Target, a WYL domain-containing protein from Conexibacter sp. W3-3-2: MRAISERALRNFLAGDGGNLRADLAPSARVSLPSVALRLDRVLSVRWSERGRAVMATVVASDRHGASLTLGYELGVEQRGRWFVAGIHNDPAAG

Starting design, a 94-residue minibinder: MKRTLKLTIEIIISADNDEEAEKIEKGLEEFKKNYPDFKVEIEKLSDLTFRVKITHEAKDYDPDEDDDGTFHTLLDELLKAHDDLYDMVKEIKQ

Co-folded model of the target and the binder:
């Protein structure tokens, strides 16, 4: 679970919709950020309290090296393998 | 339920000499004055090094009704402000 969450978030933050699509469920719609960020480190990945999402806290940087901590909720579903059904900011994690 | 969404970036700025540090410090105070919509915190870590934290916020944020649009707007505006700060420092260093 950590590996797919990290890969999906790396592509999401970078604005790489093409590579992100490989991890998305067929019907998933994700709003990409307009400014690219580099995923520097994954601080934590855990199941949500209800077990239907993955909660991730990461450190990212912009193109000039400013640092920020961001939280995300990744909806997940299993269709033979795990797919990301959605990606949403989780302000409680950040 | 509505709350305030805040995003903070941290930037470390290093001067090459005392004259440059003085120009950077003055430029940082002018930046803070010129960007009243942001909370700009400037800390001098040493004679040649500054830590700058820039916080941007949106009040009346409702995560249950928001499709991450508020988060993306705050992030975009915050990173644009950082681009402006970076350009100012770059001009001082030329």
């Amino acid at each position: 679970m950590r590996a797919i969450s990290e890969r999906a978030l790396r592509n999401f933050l970078a604005g790489d919709g093409g590579n992100l699509r490989a991890d998305l469920a067929p019907s998933a719609r994700v709003s990409l950020p307009s400014v690219a960020l580099r995923l520097d480190r994954v601080l934590s990945v855990r199941w949500s309290e209800r077990g239907r999402a993955v909660m991730a806290t990461v450190v990212a940087s912009d193109r000039h090296g400013a640092s920020l901590t961001l939280g995300y909720e990744l909806g997940v579903e299993q269709r033979g393998r795990w797919f990301v059904a959605g990606i949403h900011n989780d302000p409680a994690a950040g | 339920m509505k709350r305030t969404l805040k995003l903070t970036i941290e930037i470390i700025i290093s001067a090459d000499n005392d004259e440059e540090a003085e120009k950077i410090e003055k430029g940082l105070e002018e930046f803070k004055k010129n960007y009243p919509d942001f909370k700009v915190e400037i800390e001098k870590l040493s004679d040649l090094t500054f830590r700058v934290k820039i916080t941007h916020e949106a009040k009346d944020y409702d995560p249950d009704e928001d499709d991450d649009g508020t988060f993306h707007t705050l992030l975009d505006e915050l990173l644009k402000a950082h681009d402006d700060l970076y350009d100012m420092v770059k001009e001082i260093k030329q």

The binder's first strand pairs with the target's strand at S67. Its second helix lies across the target's S31–V35 loop, the region around D62, R63 and H64, and a patch including L70, H88 and N89. All structures and effects on binding described here come from computation, not experiment.

## Step 1

Would I9L+L79V change how the binder holds the target?

Prediction: Yes, it binds more strongly. In the binder's first strand, L9 keeps isoleucine's contacts with target A66 and L68. In the second helix, the smaller V79 still meets target V35 and D62, while binder L75 and D76 gain contact with V35. The helix may be settling closer, though neither replacement can be credited alone. Both are carried forward.

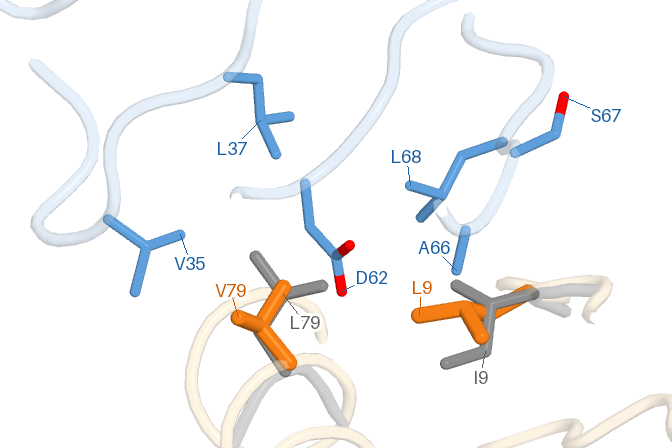
I9L and L79V near target V35, D62, A66 and L68, with old side chains in gray, new ones in orange and target residues in blue. In every panel, a dashed line is a polar contact in that particular model; the description keeps to bonds found in a majority of the models.

## Step 2

Is D64H+L78I worth making?

Prediction: Not for binding, where no change is expected. Binder loop position 64 has no steady target contact as either residue, and helix position 78 only grazes target L68 with either hydrophobic side chain. Neither replacement is kept.

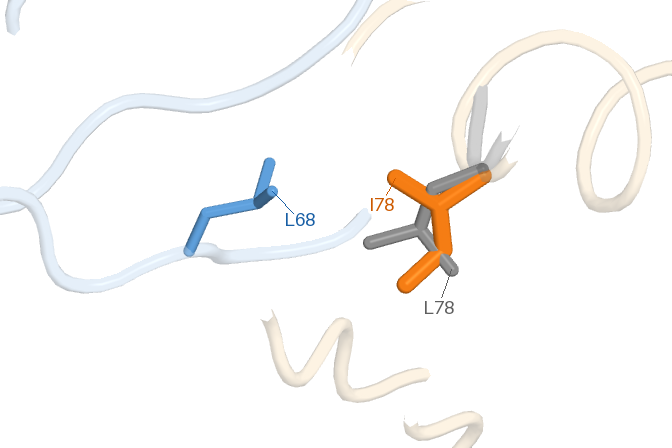
L78I beside target L68.

## Step 3

Is there reason to worry that E30Q+E43K will disrupt binding?

Prediction: No, it seems to leave binding alone. These binder positions, in the first helix and second strand, make no lasting contact with the target, which probably explains why removing one charge and reversing another matters little. The pair is set aside.

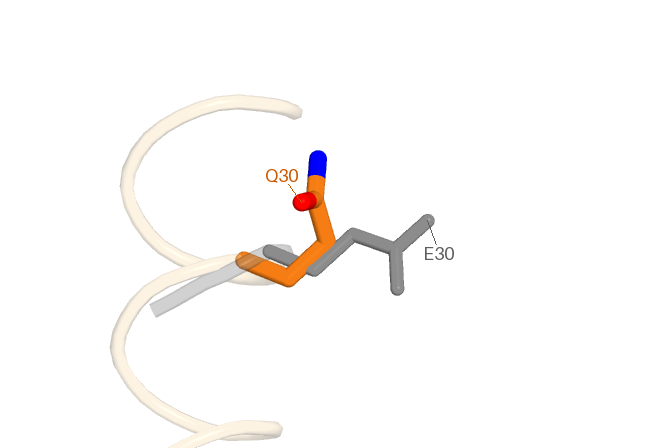
E30Q, with no target residue close enough to draw.

## Step 4

Does L75E+Y86V improve or worsen binding?

Prediction: It worsens it greatly, and no reliable bound arrangement emerges. In the best design so far, binder L75 rests on target V35 and L37, and binder Y86 on target H64. Glutamate would bring a charge into a hydrophobic patch, while valine lacks tyrosine's reach and ring. Either could be responsible, and both are dropped.

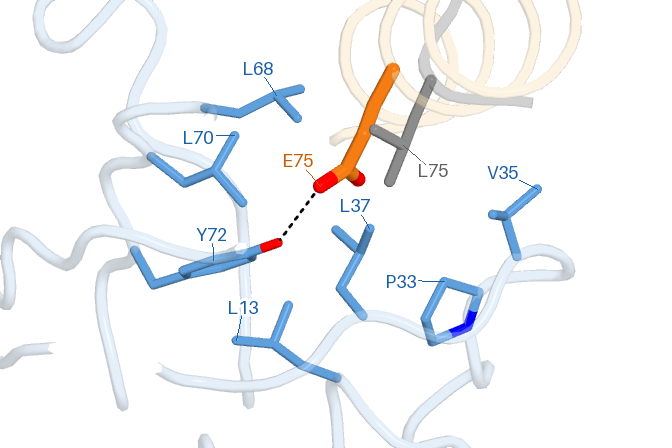
L75E among target P33, V35, L37 and L68.

## Step 5

How does E29K+L48T compare with the best design so far?

Prediction: It probably matches it. Binder position 29 in the first helix and position 48 in a loop stay clear of steady target contact, so the reversed charge and the new hydroxyl have no evident partner there. Neither is adopted.

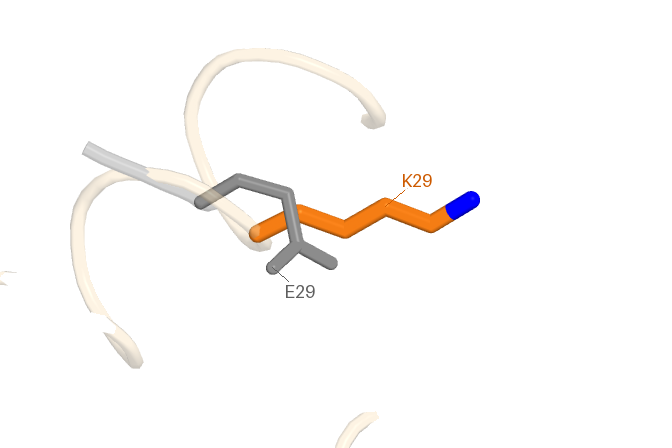
E29K, with no target residue near enough to show.

## Step 6

Would L7M+F71N+H72E make any difference to binding?

Prediction: Yes, binding becomes far weaker. Binder M7, in the first strand, reaches target L70 and N89, but the second helix gives up a good deal. Binder N71 keeps target N89 while losing the ring's contacts with target L70 and Y72. Binder E72 loses histidine's hydrogen bonds to target S31, and binder D68 lets go of target H88 and N89. A new salt bridge from binder R3 to target D90 apparently cannot compensate, and all three replacements are discarded.

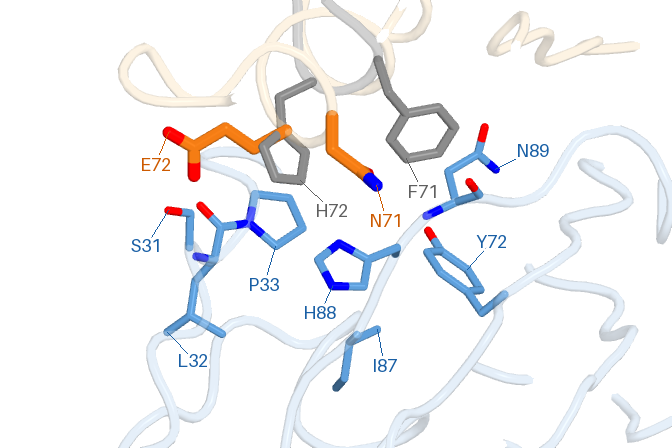
F71N and H72E near target S31, P33, Y72 and N89.

## Step 7

Would L75M+D83M be a worthwhile change?

Prediction: Probably not, as binding falls sharply and the binder's placement becomes uncertain. Methionine at binder position 83 cannot reproduce aspartate's salt bridge to target R63. At position 75 it remains hydrophobic, but is longer and more flexible than leucine and may fit target V35 and L37 poorly. The two effects cannot be separated, and the pair is dropped.

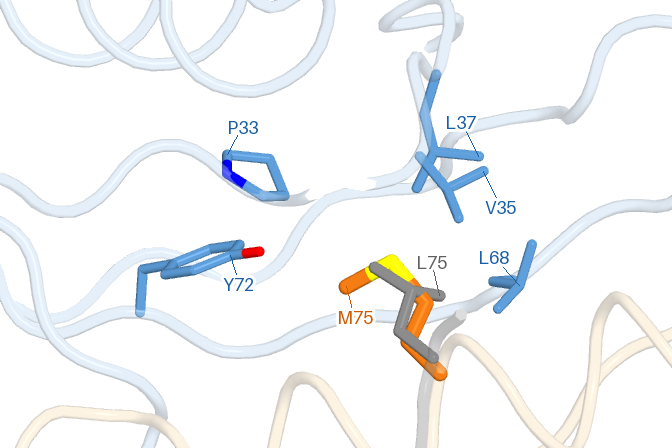
L75M facing target P33, V35, L37 and L68.

## Step 8

Should L5F+I11F+H72R raise any concern for binding?

Prediction: No, binding stays about level. In the binder's first strand, F5 trades target P91 for N89, and F11 makes fuller contact with target A66. Binder R72 stays against target P33 but loses the hydrogen bonds to S31. Gains and losses may cancel, or these contacts may count for little. None of the three is kept.

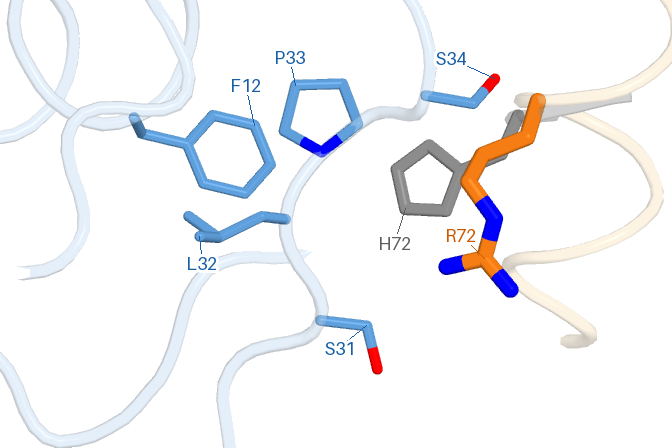
H72R near target F12, S31, P33 and S34.

## Step 9

Does L9E+F71L help or harm binding?

Prediction: It harms it severely, leaving no dependable model of the complex. Binder L9 lies against target A66 and L68, a nonpolar surface that offers little to a carboxylate. Leucine at binder position 71 also removes the ring that meets target L70, Y72 and N89. The charge is a plausible cause, though it is not tested alone. Both replacements are left behind.

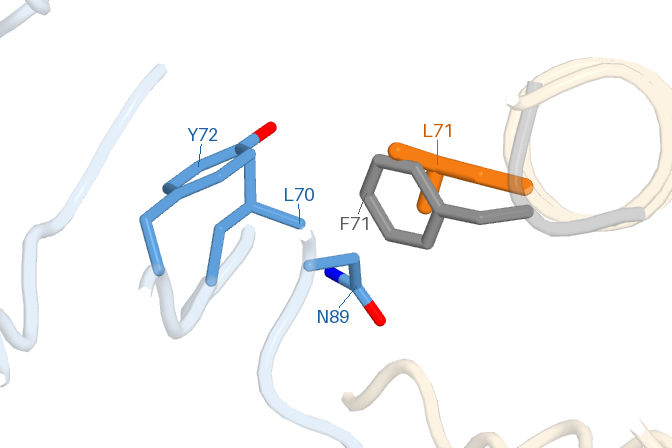
F71L near target L70, Y72 and N89.

## Step 10

How does L5F+L75W measure up against the best design so far?

Prediction: It probably falls far short, and no convincing bound structure is found. L5F is tolerated in step 8, so suspicion falls on the tryptophan. Its double ring may be too bulky for the space binder L75 fills against target V35 and L37. The pair is not retained.

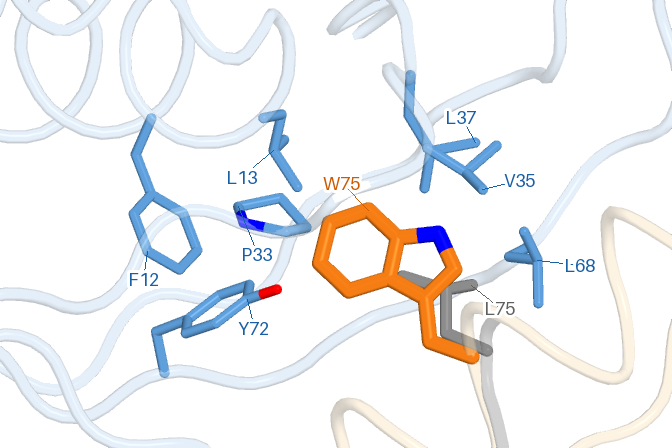
L75W among target P33, V35, L37, L68 and Y72.

## Step 11

Would the binder bind any differently with F71M+D83W?

Prediction: No, essentially no differently. Binder M71 keeps target N89 but loses target L70 and Y72. Binder W83 gives up the salt bridge, instead lying against target R63 and H64 and hydrogen bonding to target D62. The salt bridge therefore looks replaceable, at least in this combination. The best design so far stands.

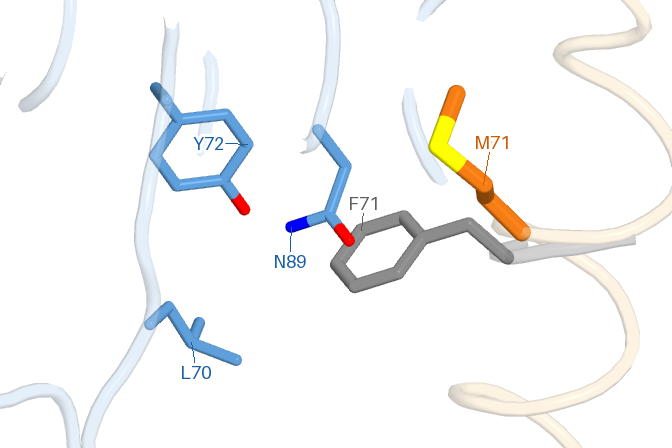
F71M beside target L70, Y72 and N89.

## Step 12

Is there anything to gain from E22D+P63N+D67I?

Prediction: Probably, yes, as stronger binding is expected. Binder positions 22, in the first helix, and 63, in a loop, have no steady target contact before or after. In the second helix, binder I67 meets target P91, a nonpolar ring that suits isoleucine and that aspartate did not engage. Binder F71 also shifts from target L70 and Y72 onto P91, while binder L5 loses it. I67 is the most direct explanation, but it is not isolated. All three are carried forward.

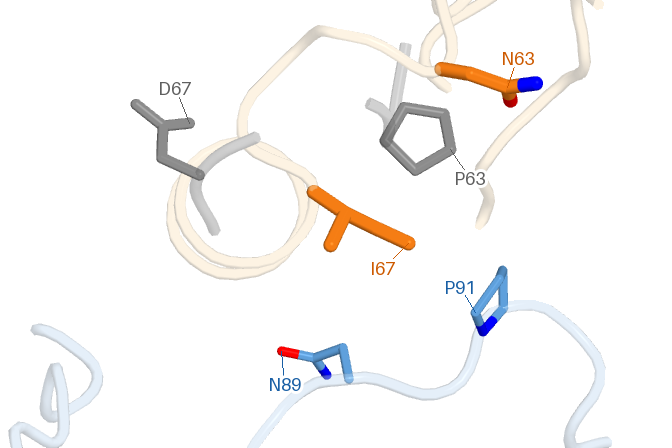
D67I and P63N with target N89 and P91, the old binder laid onto the new pose.

## Step 13

Might E10D+F71M put binding at risk?

Prediction: No, binding appears unaffected. Binder position 10 hydrogen bonds to target S67 backbone to backbone, which a shorter side chain still allows. Binder M71 keeps target N89 but loses P91, while binder D68 adds a hydrogen bond to N89, perhaps offsetting the loss. Neither replacement is taken up.

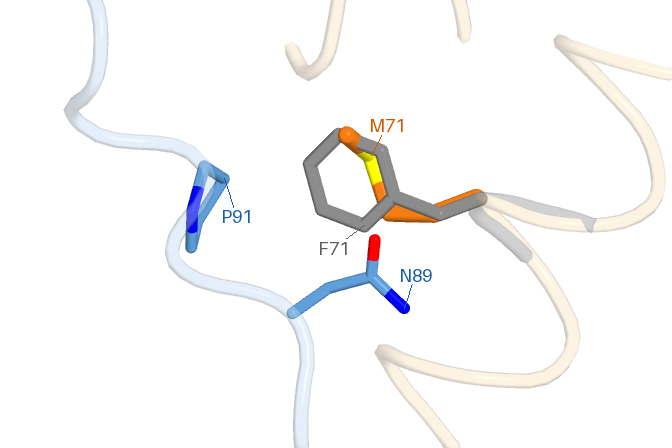
F71M near target N89 and P91.

## Step 14

Does I11A+D64H strengthen or weaken binding?

Prediction: It strengthens it. Binder strand position 11 only brushes target A66 before and after, and binder loop position 64 still has no steady partner, so their own contacts do not explain the gain. Elsewhere, binder L5 regains target P91 and binder K6 reaches target G94, suggesting a small shift of the strand. Both replacements are carried forward.

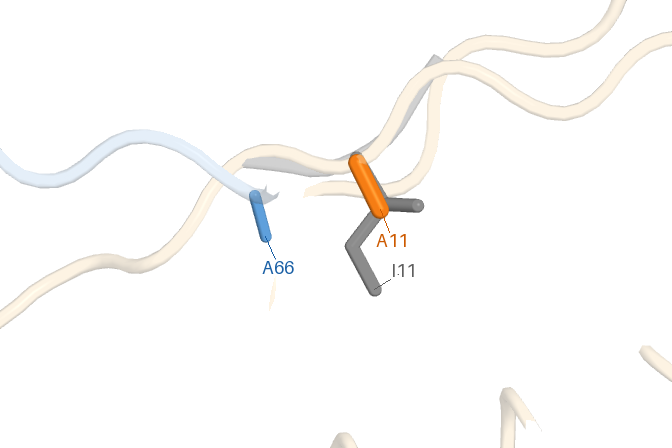
I11A beside target A66.

## Step 15

Where does R3W+Y86Q stand relative to the best design so far?

Prediction: It probably binds less well. In a binder loop, W3 lies against target P91, which arginine hardly reached. Binder Q86 still touches target H64, but without an aromatic ring to set against the histidine. That loss may outweigh the added contact, though the tryptophan could carry its own cost. Both are dropped.

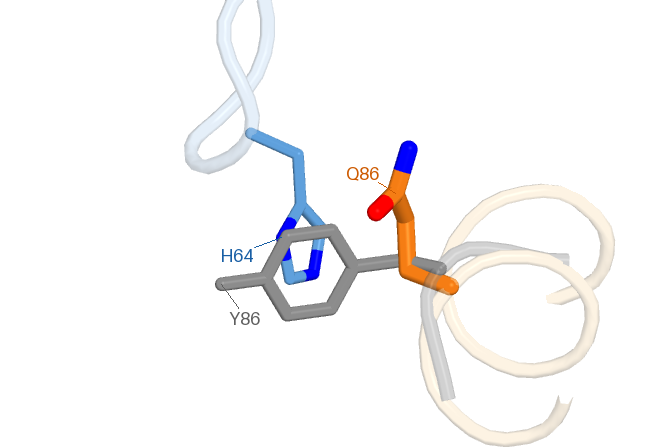
Y86Q beside target H64.

## Step 16

Would L9A+I67M+F71M alter the strength of binding?

Prediction: No, it remains much the same. Binder A9 loses target A66 but keeps L68. Binder M67 rests on target P91, whereas I67 by now only skims target N89, and binder M71 retains both N89 and P91. All three positions stay nonpolar, which may explain the tolerance. The set is not kept.

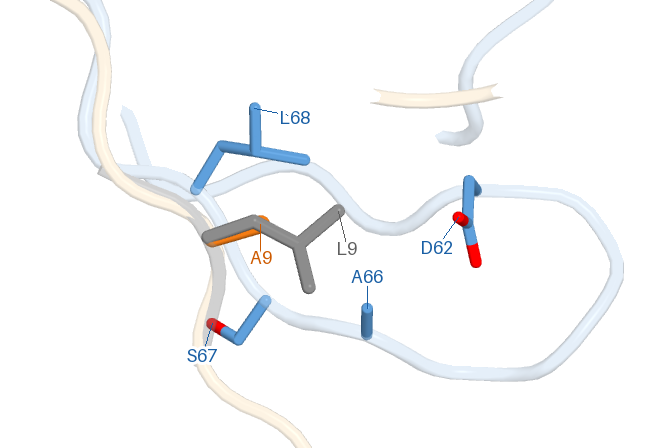
L9A near target D62, A66, S67 and L68.

## Step 17

Is E10A+L75K worth adopting?

Prediction: Probably not, since binding declines. Binder A10 preserves the backbone hydrogen bond to target S67. Binder K75 keeps target L37 but loses V35, and binder H72 loses its hydrogen bond to target S31. A long, charged side chain on this hydrophobic patch is the likelier cause. The pair is discarded.

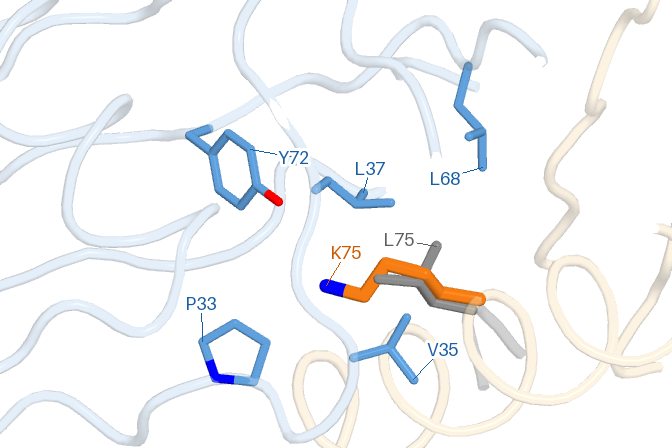
L75K among target P33, V35, L37 and L68.

## Step 18

Is F71L+Y86A a cause for worry?

Prediction: Yes, binding is expected to worsen. Binder L71 still meets target N89 and P91, and binder A86 still touches target H64, but both offer less surface than the rings they replace. Binder K6 loses target G94, and binder H72 its hydrogen bond to target S31. Binder positions 71 and 86 have each featured in earlier declines, so the cause stays unresolved. Neither replacement is kept.

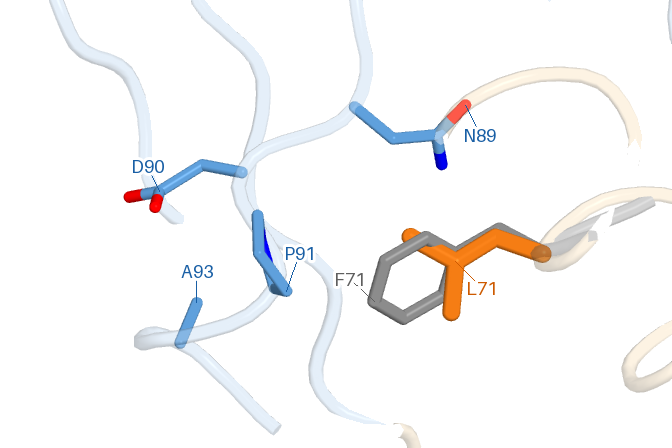
F71L near target N89, D90, P91 and A93.

## Step 19

Would H72Y+D83T tighten or loosen the binder's hold on the target?

Prediction: Neither, as it looks neutral. Binder Y72 keeps the hydrogen bond to the backbone of target S31 and the contact with P33, and also reaches target F12. Binder T83 still touches target H64 but loses the hydrogen bond to it and the salt bridge to target R63. The larger ring may offset those losses. The pair is not adopted.

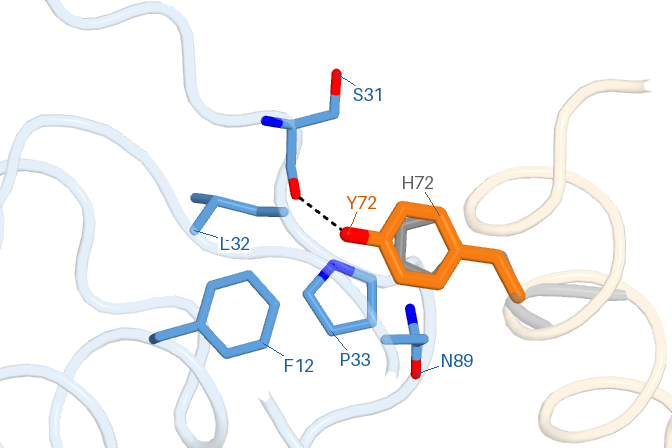
H72Y near target F12, S31, L32 and P33.

## The overall best

The best design comes from step 14 and carries I9L+I11A+E22D+P63N+D64H+D67I+L79V. It is predicted to bind far better than the starting design, with a confidently modelled interface.

Final design: MKRTLKLTLEAIISADNDEEADKIEKGLEEFKKNYPDFKVEIEKLSDLTFRVKITHEAKDYDNHEDIDGTFHTLLDELVKAHDDLYDMVKEIKQ

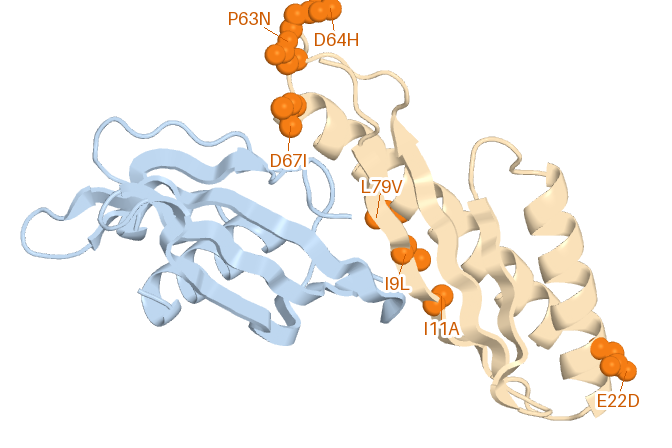
The whole final complex, with the target in pale blue, the binder in pale orange and side chains that differ from the start as orange spheres.

## What this target wants

The predictions favor a binder whose second helix carries most of the interface, supported by a strand whose backbone pairs with target S67 at binder position 10. Because the replacements come in groups, each preference is an inference.

The clearest is leucine at binder position 75, against target V35 and L37: every design with a charged, longer or bulkier residue there is predicted to fare worse. Tyrosine is favored at binder position 86, against target H64, where designs with valine, glutamine or alanine all lose ground. Binder position 71 suits phenylalanine or methionine near target N89 and P91, while asparagine and leucine appear only in designs predicted to be weaker.

The predictions also favor nonpolar side chains at binder position 9, facing target A66 and L68, at 67, near target P91, and at 79, where valine meets target V35. Binder position 72 accepts histidine or tyrosine, both able to hydrogen bond to target S31, and tolerates arginine. Position 83 accepts aspartate, tryptophan or threonine in the combinations tried.

Binder D68, D76 and H82 supply modelled hydrogen bonds to target H88 and N89, S34, and D62 respectively, but are never replaced, so their importance is untested. Above all, the predictions favor keeping charge away from binder positions 9 and 75, avoiding extra bulk at 75, and preserving the ring at 86.